Mutating a Minibinder Against a Streptomyces DUF3846 Protein

The binder covered a surface where several strands lie beside a helix on its target, a DUF3846 domain-containing protein from Streptomyces. Nonpolar side chains occupied the middle of this surface, with charged ones around the rim. The binder, a 94-residue miniprotein, faced it mainly with its fourth and fifth helices.

Target sequence: MPKTTTTTESYALLLRTDGTFELLDWPNGTHVHLNTLYKAIGCQNVAAVDITDKLTMWLDDEGLYNGSVVNRPATLLYAAHQPPHQLYYGHAVITGGTDRHGNTLGLTRDQVLELVEHHLMTLDIPIPAQRTN

Starting binder sequence: MSEELSDEEVAERIVRQFLKGLGMSEEEIEELVEEEKDPRKRIIRLLEYALERYGGRMSSRERLALEILANGLKRGRAVFESFIRSLREALRRR

All structures and binding effects described here were computed, not measured. Each design was made from, and compared with, the best one so far, called the parent. Mutated residues always belong to the binder, and the partners they touch belong to the target.

1. R85E reversed the charge of Arg85, in helix 5, which formed a salt bridge with target Asp18 and lay against Thr20 and the like-charged Arg16. According to the model, the mutation probably lowered affinity sharply. No reliable pose emerged. Glutamate might have suited Arg16, but losing the bridge and facing Asp18 with a negative charge apparently mattered more.

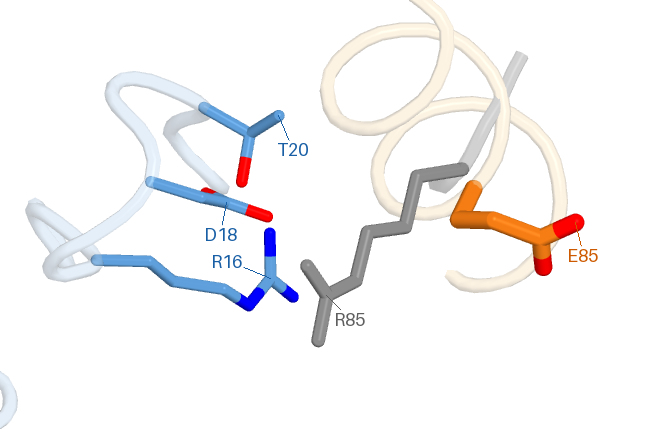
R85E overlaid on the parent's pose, with the old side chain gray, the new one orange, and target Arg16, Asp18 and Thr20 blue. These views use one predicted model apiece and draw its polar contacts as dashes; some don't hold up in repeat predictions, and the text doesn't count them.

2. E89Q neutralized Glu89, a helix 5 residue close to the like-charged target Glu22. The predicted effect on binding was unfavorable. The model could not place the variant with confidence, and the contacts did not explain why removing an apparent repulsion should hurt.

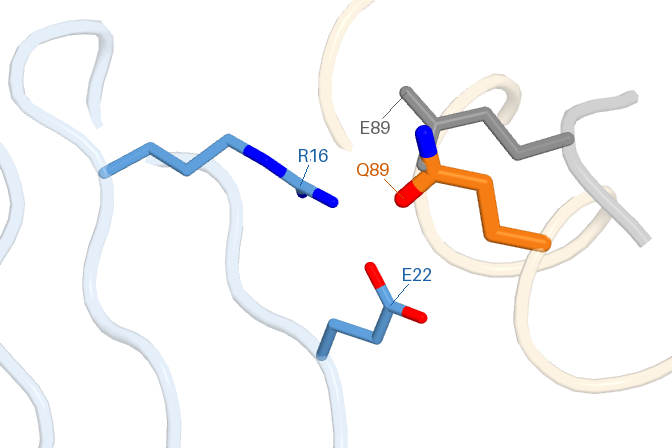
E89Q overlaid on the parent's pose, near target Arg16 and Glu22.

3. E67N put a shorter, neutral side chain in place of Glu67, which reached from helix 4 to form a salt bridge with target Arg109. The variant was predicted to perform far worse than the parent. Its pose was uncertain, suggesting that the charge pair helped to anchor the helix.

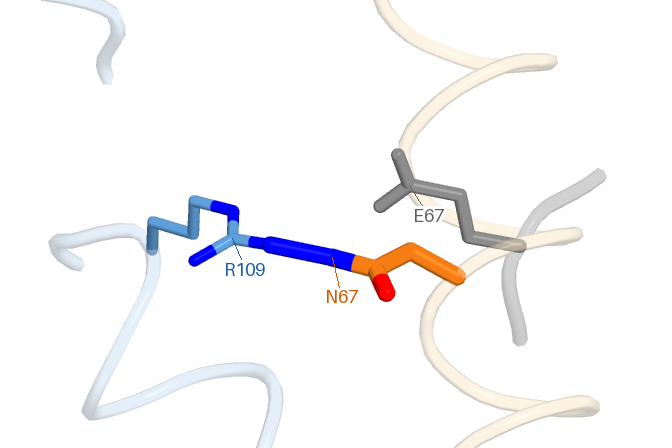
E67N beside target Arg109.

4. V79D introduced a charge in the loop between helices 4 and 5, where Val79 only grazed target Leu120. The result was a large gain in predicted affinity. Asp79 rested against target Phe21, and binder Arg77 now met target Met121. No new salt bridge explained the gain; aspartate may have favored a loop shape that fitted the target. This design became the parent.

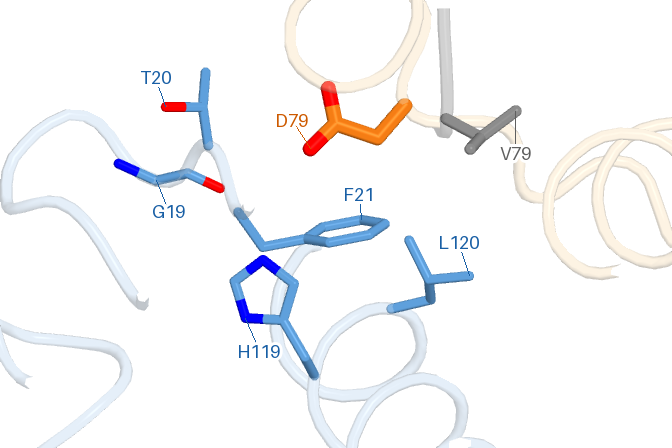
V79D among target Gly19, Thr20, Phe21, His119 and Leu120.

5. S60P/L64M altered helix 4. Ser60 touched target Glu9 and hydrogen-bonded to Tyr11, while Leu64 nestled among target Tyr11, Leu23, Arg109, Val112 and Leu113. The variant ranked far below the parent for predicted binding. No dependable pose was found. Proline cannot donate a hydrogen bond, and methionine might have fitted the pocket less snugly, but their effects could not be separated.

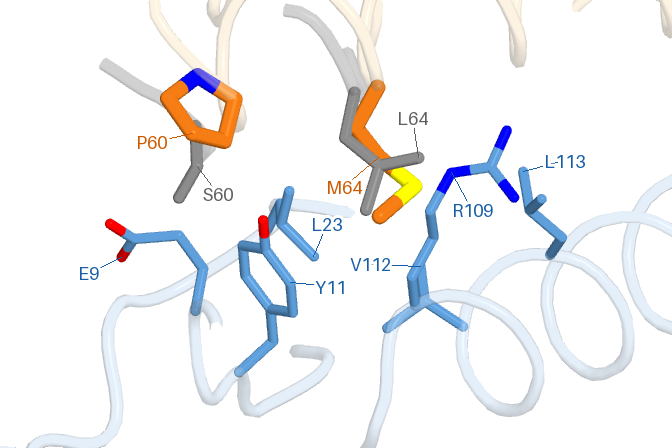
S60P/L64M with target Glu9, Tyr11, Leu23, Arg109, Val112 and Leu113.

6. L64T/R85E replaced both the pocket-filling Leu64 and Arg85, the partner of target Asp18. The model indicated that affinity probably fell steeply. The binder's placement was again unresolved. Since R85E had been very costly alone, the result said little about the smaller, more polar threonine.

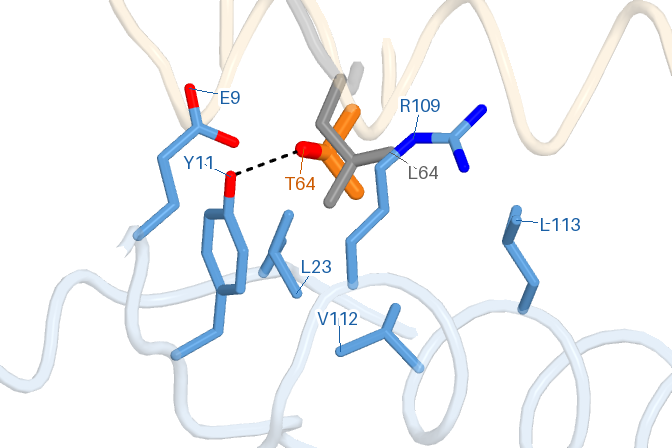
L64T with target Tyr11, Leu23, Arg109, Val112 and Leu113.

7. R61A trimmed Arg61, in helix 4, which lay across target Tyr11, Leu23, Leu24 and Asp25 and formed a salt bridge with the last. The computed effect was favorable. Ala61 kept those neighbors and hydrogen-bonded to Asp25 through its backbone. Binder Ser59 also bonded to Asp25, and binder Arg77 paired with target Glu117. Binder Ile68 traded target Phe21 for Leu113, which Leu64 released. A small side chain probably let the helix settle closer to the strand. The mutation was kept.

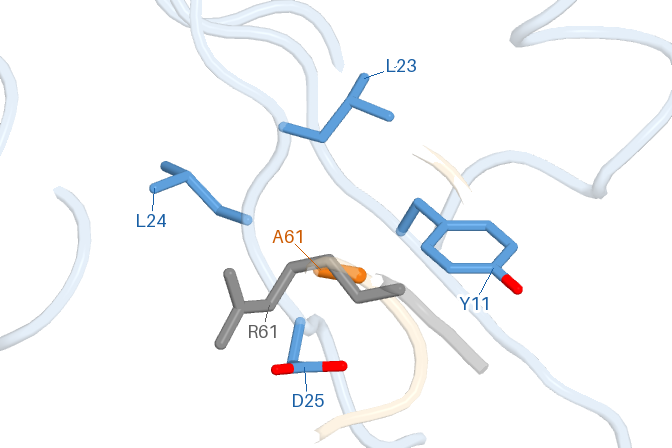
R61A against target Tyr11, Leu23, Leu24 and Asp25.

8. R85Q substituted a neutral amide for the arginine that touched target Arg16 and paired with Asp18. In the model, the variant performed worse than the parent. Gln85 scarcely reached Arg16, Asp18 or Thr20. Binder Ser86 gained a hydrogen bond to the backbone of target Phe21, and binder Glu89 met Glu22, but these apparently could not replace the salt bridge.

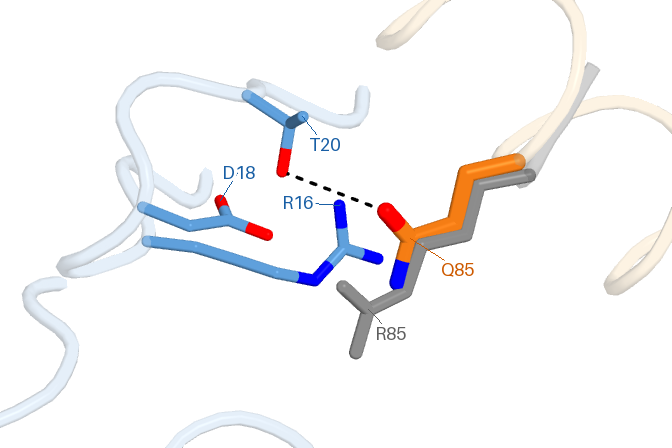
R85Q near target Arg16, Asp18 and Thr20.

9. S59T added a methyl group to Ser59, the loop residue before helix 4 that hydrogen-bonded to target Asp25. Predicted affinity stayed about level. Thr59 kept the bond, and binder Arg77 picked up contact with target Leu120. Either hydroxyl seemed to serve, and the parent was retained.

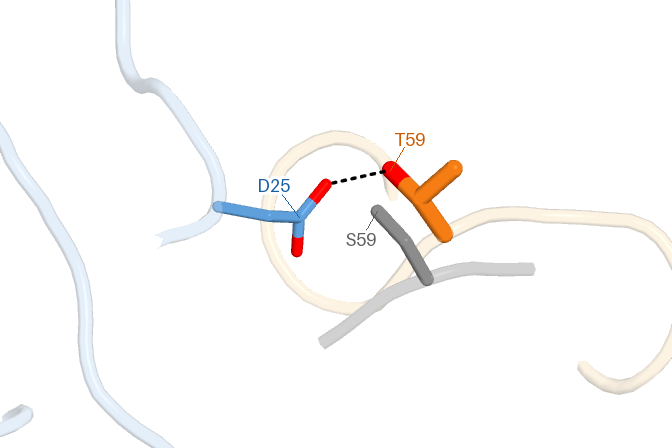
S59T beside target Asp25.

10. S60G/L69H changed two helix 4 residues. Ser60 touched and hydrogen-bonded to target Glu9 and Tyr11, and its backbone bonded to Asp25; Leu69 had no consistent partner. The variant ranked above the parent for predicted binding. Gly60 kept only the backbone bond, and His69 lay against target Phe21. Binder Ala65 and Glu89 gained contact with target Leu23 and Glu22, respectively, while Ala61 left Tyr11. Ring packing or a closer helix approach might have helped, but neither mutation was tested alone. Both were carried forward.

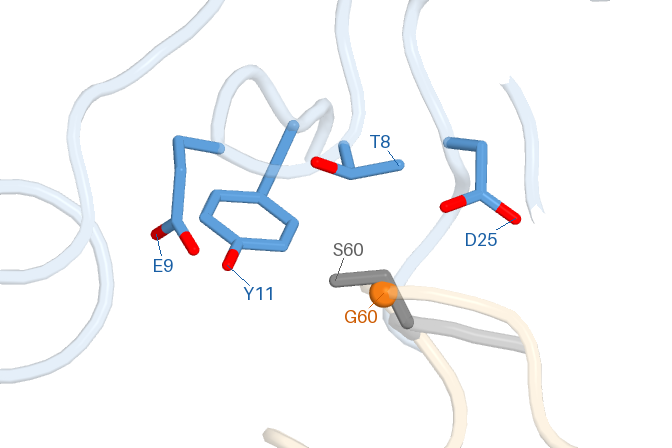
S60G near target Thr8, Glu9, Tyr11 and Asp25.

11. R85E/E89I replaced Arg85, still paired with target Asp18, and Glu89, which rested on target Glu22. The model pointed to much lower affinity. Ile89 touched Thr20 and Glu22, but Glu85 merely brushed Thr20. As in designs 1 and 6, the charge reversal was the likely liability.

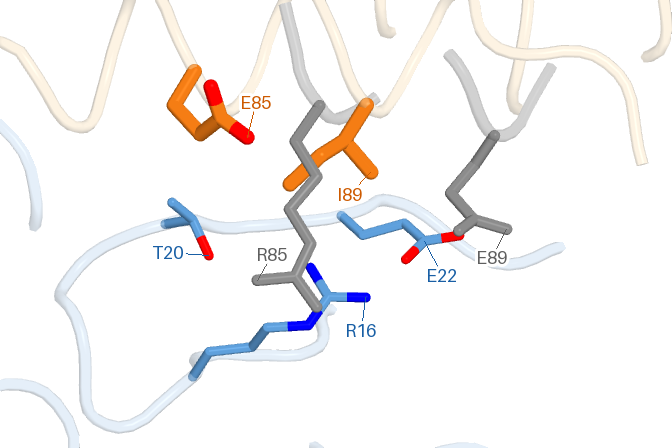
R85E/E89I near target Arg16, Thr20 and Glu22, with the parent overlaid on the new pose.

12. A65S added a hydroxyl to Ala65, which sat in helix 4 against target Leu23. The mutation had essentially no predicted effect. Ser65 held the same contact, presumably because it was nearly as small, and the parent stood.

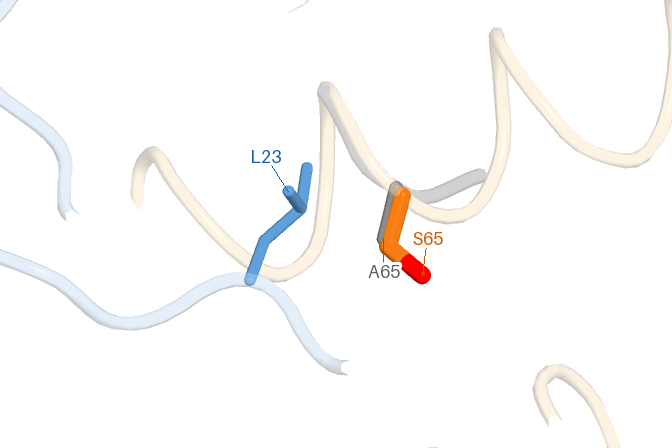
A65S against target Leu23.

13. E67K/I68M reversed the charge that paired with target Arg109 and replaced Ile68, which contacted target Leu113 and Val116. The variant was expected to perform far worse than the parent. The model settled on no clear pose. Lysine probably repelled Arg109, though methionine's share of the loss was unknown.

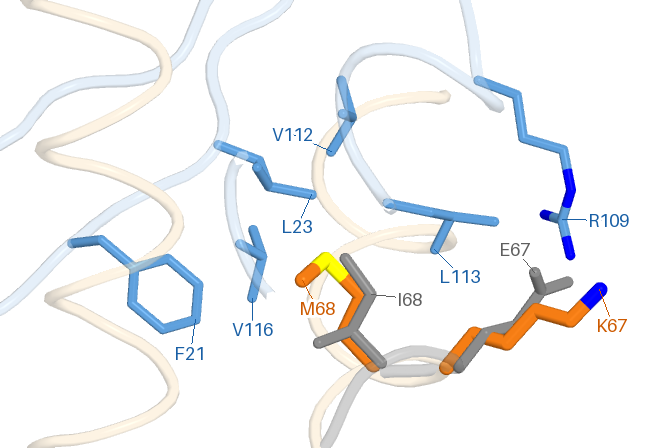
E67K/I68M overlaid on the parent's pose, near target Arg109, Leu113 and Val116.

14. R77F/R85S removed the loop arginine paired with target Glu117 and the helix 5 arginine paired with target Asp18. Predicted affinity declined. Phe77 leaned on Leu120 and Ser85 hydrogen-bonded to Arg16, but together these contacts seemed a poor exchange for the salt bridges.

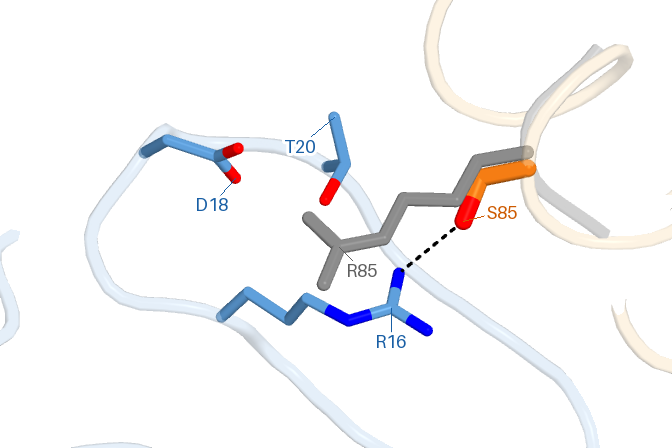
R85S near target Arg16, Asp18 and Thr20.

15. A61E placed a longer, acidic side chain where Ala61 sat against target Leu23, Leu24 and Asp25, its backbone bonded to the last. Against the parent, the variant ranked far lower for predicted binding. It yielded no trustworthy pose. Glutamate probably both crowded the strand and repelled Asp25.

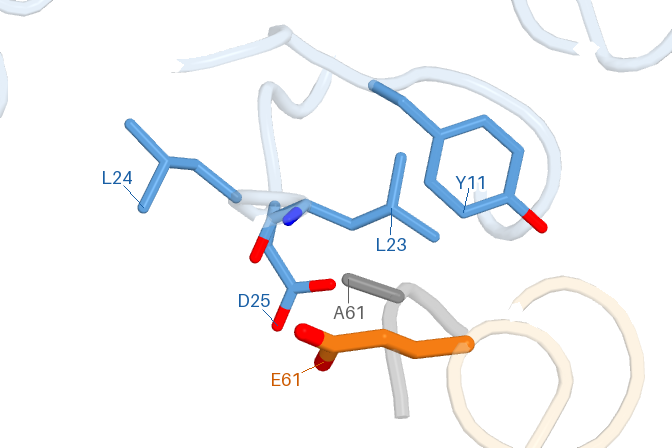
A61E with target Tyr11, Leu23, Leu24 and Asp25.

16. A61N/D79V enlarged the same alanine and restored valine in place of Asp79, which by now rested on target Leu120. Per the model, affinity probably dropped greatly. The binder shifted: Asn61 touched Leu23 and bonded to Asp25, Val79 met Thr20, Phe21 and Leu123, and binder Arg77 paired with target Asp124. However, binder Ser59 and Gly60 lost their bonds to Asp25, and Ala65 left Leu23. The new contacts apparently did not compensate, and either mutation could have contributed.

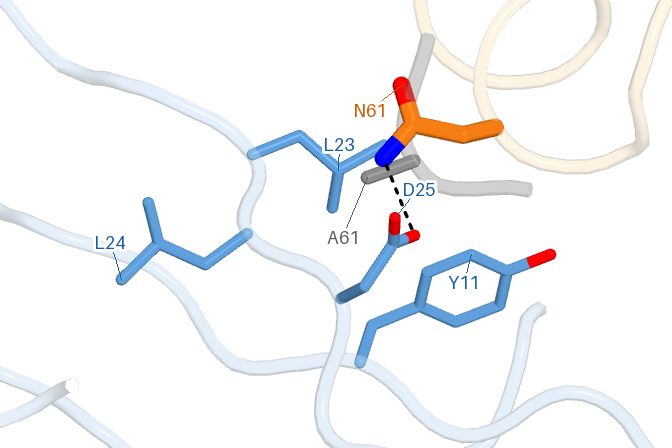
A61N with target Tyr11, Leu23, Leu24 and Asp25.

17. E67L exchanged the glutamate paired with target Arg109 for a nonpolar residue. The prediction was strongly unfavorable. Leu67 hardly reached Arg109, the binder moved, and its Arg77 lost the bridge to target Glu117. Like asparagine, leucine lacked the negative charge that seemed to hold this helix in position.

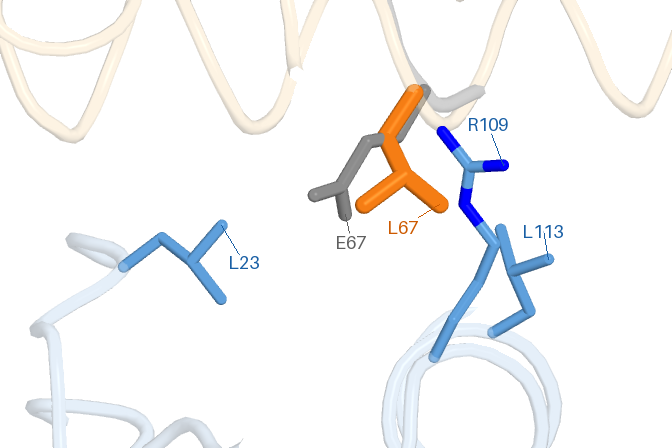
E67L near target Leu23, Arg109 and Leu113, with the parent overlaid on the new pose.

18. L64A/R77Y shortened Leu64, seated among target Tyr11, Leu23, Arg109 and Val112, and replaced the arginine paired with target Glu117. The modelled variant performed far worse than the parent. Ala64 reached only Tyr11, and Tyr77 lay on Leu120. Binder Ile68 gained target Leu23, but Gly60, Ala65 and Glu89 lost their contacts. An underfilled pocket and a missing salt bridge were both plausible causes.

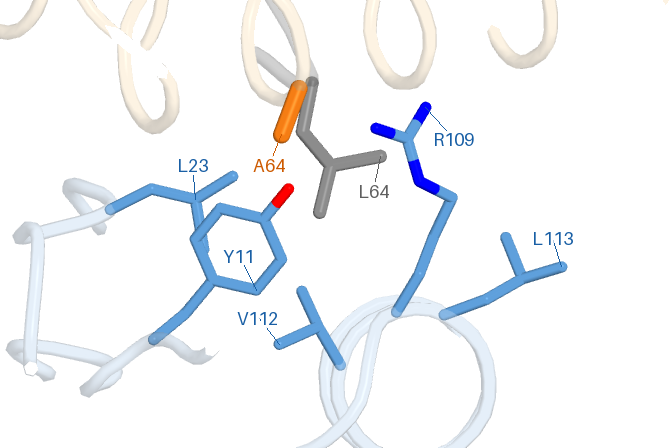
L64A with target Tyr11, Leu23, Arg109, Val112 and Leu113.

19. S59K/L64Y replaced the serine bonded to target Asp25 and put an aromatic ring in the pocket held by Leu64. A large loss of affinity was predicted. Lys59 found no lasting partner. Tyr64 kept the pocket contacts and bonded to the backbone of target Arg109, and binder Ala61 regained Tyr11. However, binder Gly60, Ile68 and Asp79 parted from target Asp25, Leu113 and Leu120, respectively. The ring may have propped the helix away, although the lost hydroxyl at position 59 could also have mattered.

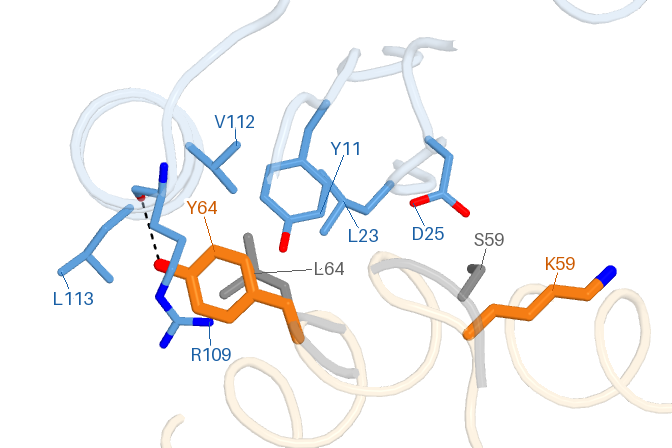
S59K/L64Y with target Tyr11, Leu23, Asp25, Arg109, Val112 and Leu113.

The best overall was design 10, carrying S60G/R61A/L69H/V79D. Its interface was modelled with confidence, and its predicted binding was far better than that of the starting binder.

Final binder sequence: MSEELSDEEVAERIVRQFLKGLGMSEEEIEELVEEEKDPRKRIIRLLEYALERYGGRMSGAERLALEIHANGLKRGRADFESFIRSLREALRRR

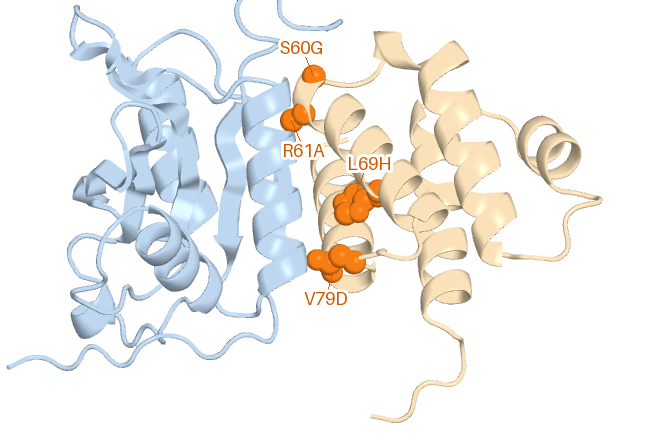
The final complex, with the target pale blue, the binder pale orange, and side chains that differ from the start as orange spheres.

For this target, the predictions favored a compact start to helix 4: a hydroxyl at binder position 59, with glycine and alanine at 60 and 61 offering their backbones to target Asp25. Alanine or serine suited position 65. Binder Leu64 and Ile68 covered the nonpolar center, though they were only ever mutated alongside other residues. His69, introduced together with Gly60, lay on target Phe21, and aspartate was much preferred to valine at loop position 79.

Around the rim, the predictions favored complementary charges, most clearly binder Glu67 opposite target Arg109 and binder Arg85 opposite target Asp18. Binder Arg75 and Arg77 paired with target Glu117, binder Arg93 paired with target Glu22, and binder Ser82 bonded to the backbone of target Phe21; none of these was tested alone. The model disfavored neutralizing or reversing the charge at 67 or 85, enlarging residue 61, and putting glutamine at 89, and no design that replaced Leu64 or Arg77 matched its parent.